Engineer: The target is the S1 motif domain of small ribosomal subunit protein bS1 from Streptococcus pneumoniae.

Target sequence: GDVVTGKVARITSFGAFIDLGGVDGLVHLTELSHERNVSPKSVVTVGEEIEVKILDLNEEEGRVSLSLK

Starting minibinder: MSREELRRRFRRLLLRALRAGGREGSMMLMRIGFLVWRAGIEPVSDALDEPPESLEEVERVVAAMDGMPEEKRRSMERIIRILERR

Analyst: Every structure and binding outcome here is a computed prediction, not an assay result.

Engineer: Is the binder's S45→T mutant better, worse or the same for binding?

Analyst: Better, by prediction. Binder S45, in helix 3, only grazes target R10, whereas threonine packs against it, probably helped by its extra methyl group. This mutant becomes the parent sequence.

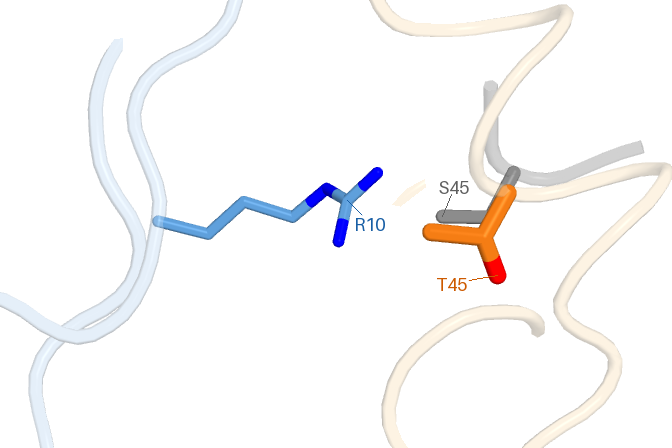
S45→T beside target R10, with the old side chain gray, the new one orange and target residues blue. Throughout, dashed lines are the polar contacts of just the one model drawn; the discussion ignores those that don't recur across predictions.

Engineer: Are W37→V and R85→K tolerated without loss of affinity?

Analyst: No, predicted affinity falls sharply, and no reliable bound structure emerges. In the parent, W37 in helix 2 covers target A9, R10, F17 and D24, while R85 in helix 5 forms a salt bridge with target E60. Lysine keeps the charge, so the much smaller valine is the likelier cause, though the swaps aren't separated.

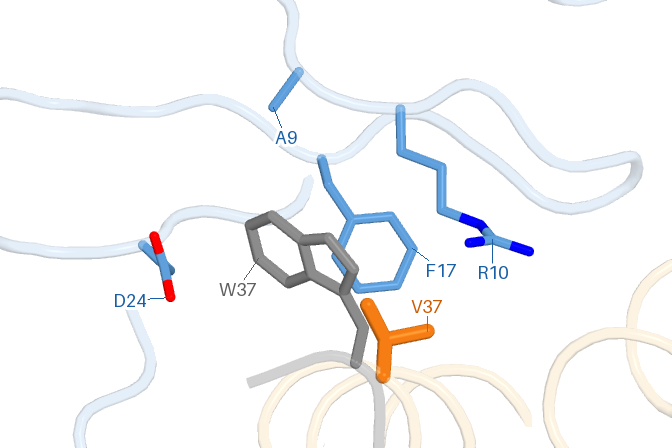
W37→V with target A9, R10, F17 and D24.

Engineer: What do L35→V and T45→R do to binding?

Analyst: Decline, as modelled. Valine in helix 2 rests on target E61 just as leucine does. Binder R45 still packs on target R10 but puts positive charge beside positive charge, which may outweigh a new contact between binder F34 and target G62.

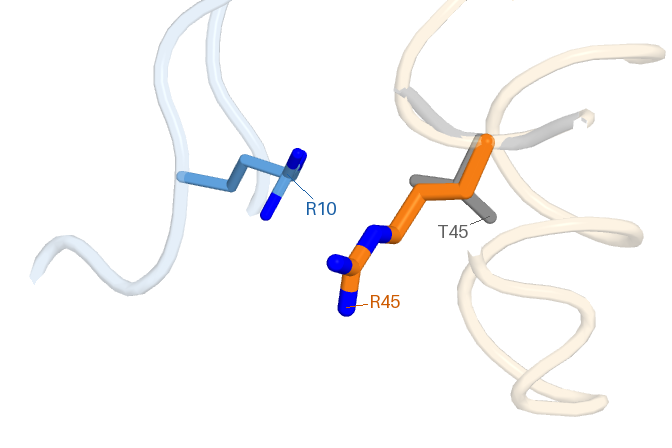
T45→R beside target R10.

Engineer: Do M30→A and P51→M make the binder stick better?

Analyst: Yes, predicted binding improves, and both carry forward. Binder M30 in helix 2 spreads over target F14, G15, F17, V27 and H28; alanine touches just F14 and L26. In the loop, binder 51 trades packing on target F14 for a backbone hydrogen bond to target S13. Binder F34 also moves off target L26 and onto G62, and binder I82 reaches target E60. Less bulk may let the helix seat better, but either swap could be responsible.

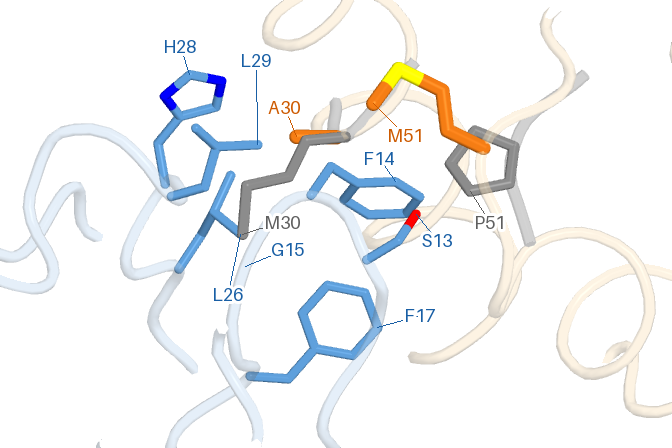
M30→A and P51→M with target S13, F14, G15, F17, L26 and H28.

Engineer: Is L29→I with F34→L better, worse or the same?

Analyst: About the same in the predictions, so the parent stays. In helix 2, isoleucine packs on target F14, which binder L29 only brushes. Leucine at 34 keeps target F17, D24 and G25 but loses G62 and R63, and binder R38 loses its hydrogen bonds to the target backbone. Gains and losses may cancel.

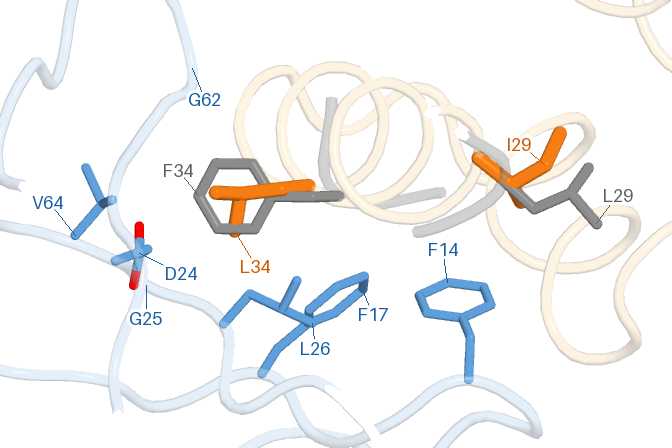
L29→I and F34→L with target F14, F17, D24, G25 and G62.

Engineer: Can the binder take A30→G and M51→W without losing affinity?

Analyst: No, the computed loss is large. Glycine only skims target F14 and L26, where alanine packs, and binder I82 leaves target E60. Tryptophan keeps the backbone hydrogen bond to target S13. Glycine may leave a gap and loosen the helix, though the bulky tryptophan could also contribute.

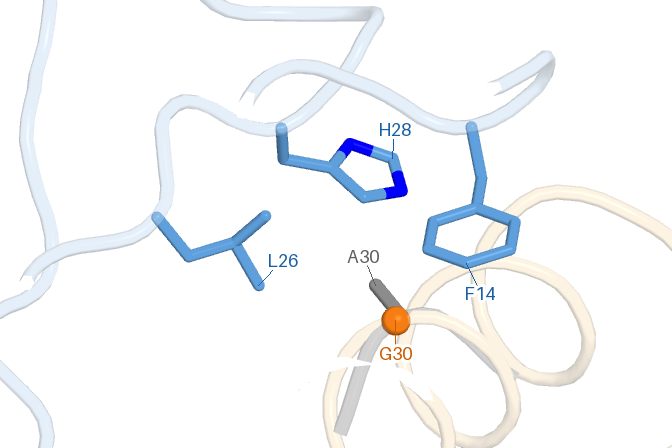
A30→G with target F14, L26 and H28.

Engineer: What verdict describes binding after L29→Y and R38→K?

Analyst: Improvement, the predictions say, and both join the parent sequence. Binder R38 in helix 2 packs on target D24 and G62 and hydrogen-bonds to the backbone of E61 and G62. Lysine gives up those bonds for a salt bridge with D24, still touching G62, and binder F34 regains target L26. Tyrosine, like leucine, hardly touches target F14. The charge pair is a plausible explanation, but it isn't isolated.

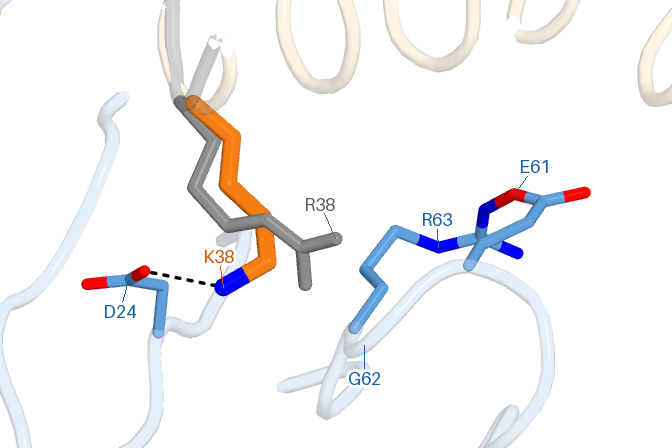
R38→K with target D24, E61, G62 and R63.

Engineer: Do Y29→F and T45→S strengthen binding?

Analyst: No, modelled binding is far worse. Serine gives up threonine's packing on target R10, while either ring at 29 only grazes target F14. Binder R31 loses its salt bridge to target E61, and binder F34 leaves target G62 and R63. Returning to serine undoes an earlier gain, but the local contacts don't explain so large a drop.

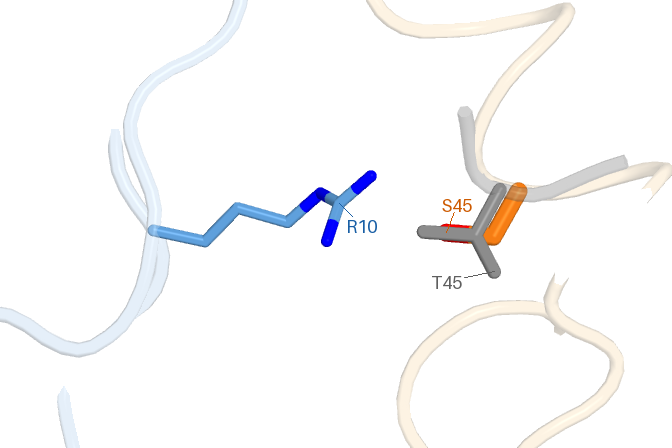
T45→S beside target R10.

Engineer: How does A30→F with T45→Q compare with the parent: better, worse or the same?

Analyst: Far worse by prediction, with no dependable pose to inspect. Both swaps enlarge compact binder residues, A30 against target F14 and L26, and T45 against target R10. Crowding is possible at either site.

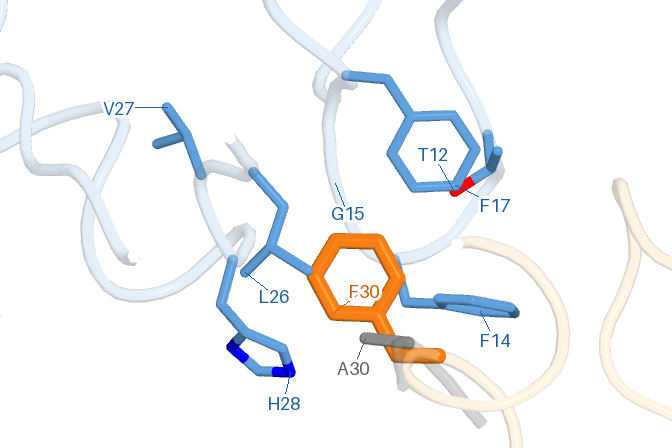
A30→F with target F14, G15, F17, L26, V27 and H28.

Engineer: Does affinity survive A30→Q and E50→D?

Analyst: No, it is expected to drop steeply, and the binder has no convincing placement. Its loop residue E50 scarcely meets target S13 in the parent. Suspicion therefore leans toward glutamine, which brings a longer, polar side chain to the greasy patch at target F14 and L26.

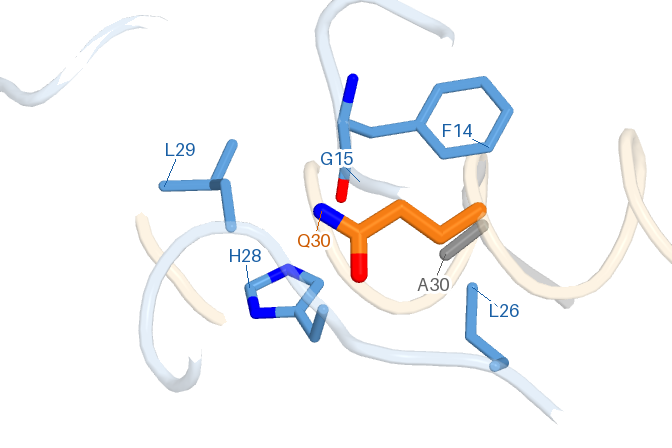
A30→Q laid onto the parent's pose, with target F14, G15, L26 and H28.

Engineer: What is the effect of A30→F alone?

Analyst: Decline, and a large one as computed. Phenylalanine keeps target F14 and L26 and adds G15, F17, V27 and H28, while binder F34 loses target G62. This swap is damaging by itself despite touching more of the target, which suggests the ring is too bulky for the helix to sit well.

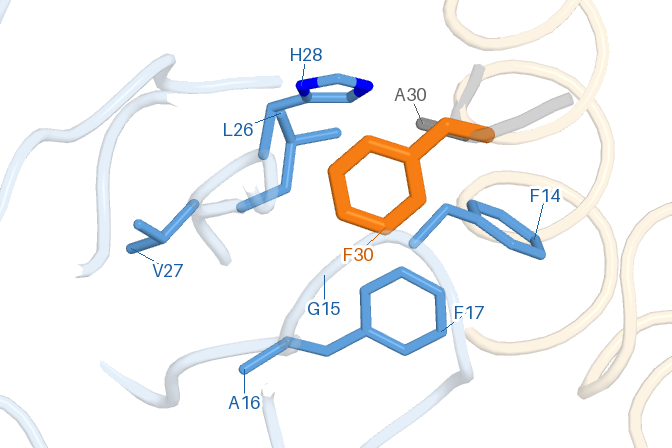
A30→F with target F14, G15, A16, F17, L26, V27 and H28.

Engineer: Do R31→F and D49→N help the binder hold on?

Analyst: No, predicted binding is much weaker. Binder 31, in helix 2, loses its salt bridge to target E61 and packs on target R63 instead. Binder 49, in helix 3, keeps its backbone bond to target S13, but its salt bridge to R10 becomes a hydrogen bond. Binder F34 and L35 also lose contacts. The missing charge pairs probably cost more than is gained by removing the like charge near target R63.

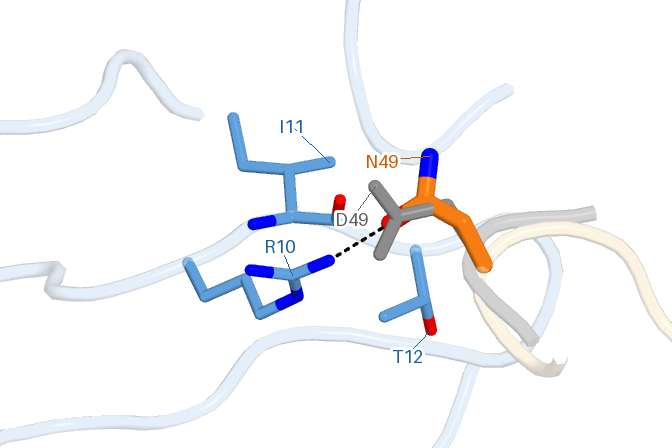
D49→N with target R10, I11 and T12.

Engineer: Is S26→G with I82→T better, worse or the same?

Analyst: Far worse in the model, and the pose shifts. Binder S26 in helix 2 hydrogen-bonds to target H28, and binder I82 in helix 5 packs on target E60 and E61. Neither replacement keeps a steady contact. Binder A30 and F34 now meet target H28, so the lost contacts may help hold the binder in register.

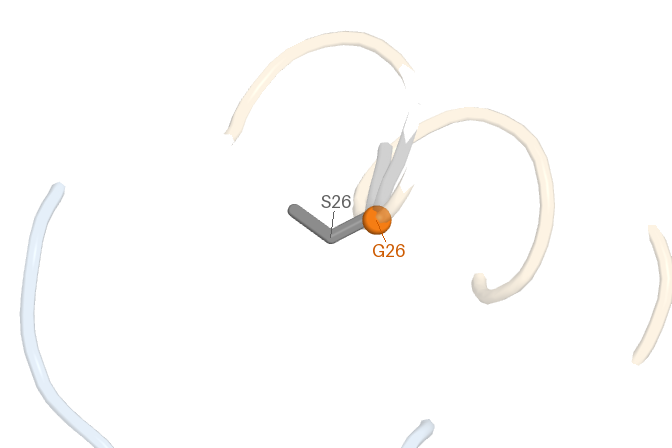
S26→G with the old binder laid onto the new pose, where no target residue is close enough to draw.

Engineer: Are F34→D and D49→F tolerated?

Analyst: No, predicted affinity drops heavily and no trustworthy pose remains. In the parent, binder F34 lies across target F17, D24, G25, L26, G62 and R63. Aspartate would put negative charge on that partly hydrophobic surface, near target D24, while phenylalanine at 49 cannot form the salt bridge to target R10. Either could be costly.

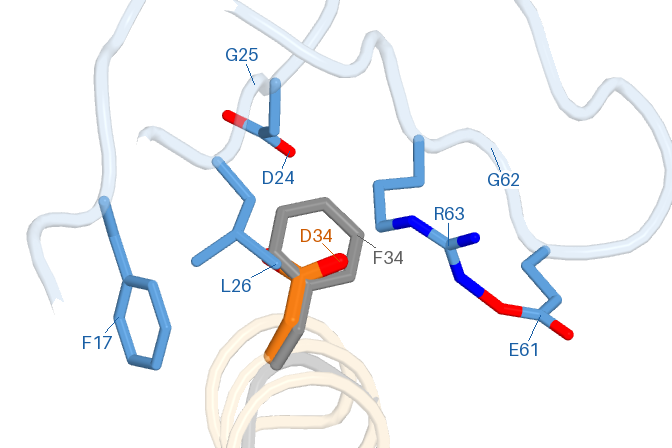
F34→D laid onto the parent's pose, with target F17, D24, G25, L26, G62 and R63.

Engineer: Which verdict sums up D49→F with E50→D?

Analyst: Decline, predicted to be severe. Binder F49 packs on target T12 and keeps backbone bonding to S13, but the salt bridge to R10 is gone. Binder 50 hardly meets target S13 either way. Binder E42 pairs with target R10 instead, while binder F34 and L35 lose contacts around target E61 to R63. Apparently the substitute pairing doesn't compensate.

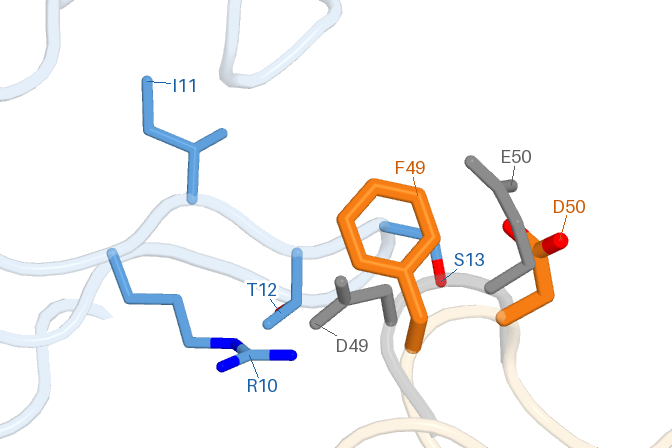
D49→F and E50→D with target R10, I11, T12 and S13.

Engineer: Do W37→V and K38→H give tighter binding?

Analyst: No, computed binding is far poorer. Valine touches target R10 and F17 but loses tryptophan's contacts with A9 and D24. Histidine replaces lysine's salt bridge to target D24 with a hydrogen bond and leaves G62. Binder A30 and T45 lose packing too. Both mutants carrying V37 fare badly, which suggests a need for the large ring, though neither isolates it.

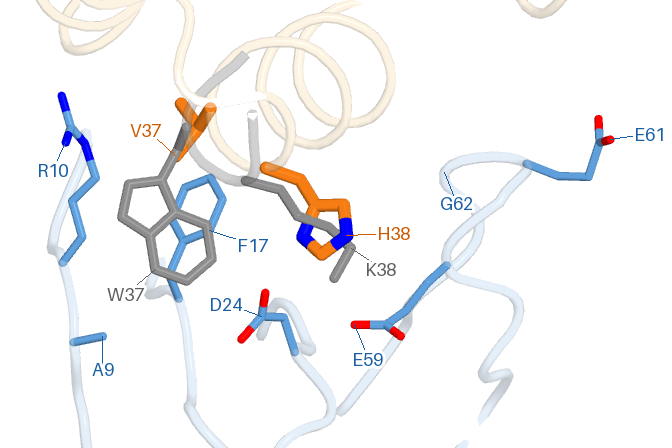
W37→V and K38→H with target A9, R10, F17, D24 and G62.

Engineer: Is R23→Y with T45→R better, worse or the same?

Analyst: Far worse as predicted, without a credible bound structure. In the parent, R23 in helix 2 packs on target T30, and a rigid ring may fit less well there. Arginine at 45 could again repel target R10, but the two effects can't be separated.

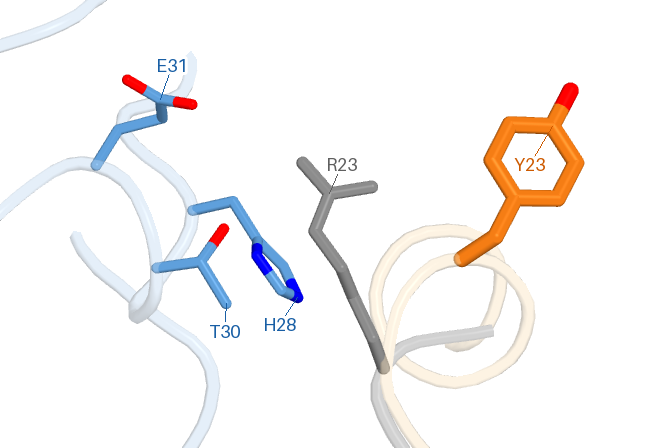
R23→Y laid onto the parent's pose, with target H28, T30 and E31.

Engineer: Which design comes out best overall?

Analyst: The one carrying L29→Y, M30→A, R38→K, S45→T and P51→M. It is predicted to bind far better than the start, with a confidently modelled interface.

Its sequence is: MSREELRRRFRRLLLRALRAGGREGSMMYARIGFLVWKAGIEPVTDALDEMPESLEEVERVVAAMDGMPEEKRRSMERIIRILERR

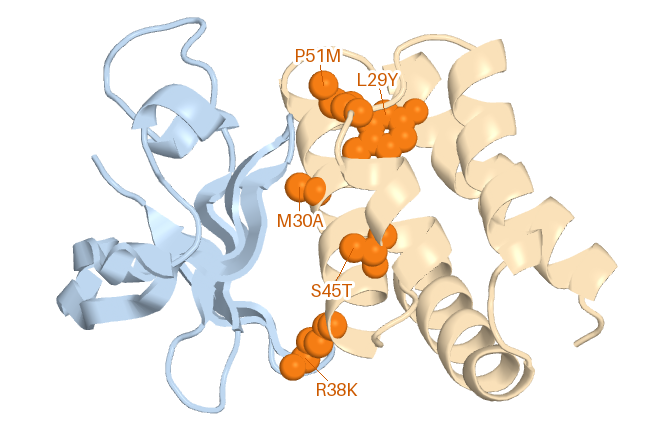
The final complex, with the target pale blue, the binder pale orange and side chains that differ from the start as orange spheres.

Engineer: What does this target want from a binder?

Analyst: The predictions favor helix 2 lying across the target's strands, with alanine at binder 30 against target F14 and L26, and the rings of binder F34 and W37 over target F17 and D24. Leucine at 34 holds level, at least alongside I29.

Around that core, they favor complementary charges: binder R31 with target E61, K38 with target D24, D46 and D49 with target R10, and R85 with target E60. Threonine at binder 45 packs on target R10 and is the only gain shown by a lone swap. The favored design also keeps binder S26 bonded to target H28, I82 against target E60 and E61, and the backbones of binder 49 and 51 bonded to target S13.

They disfavor phenylalanine at binder 30 most clearly. From paired swaps, and so less certainly, they also argue against glycine or glutamine there, arginine at 45, aspartate at 34, valine at 37, removing the charge at 31 or 49, and trimming 26 and 82.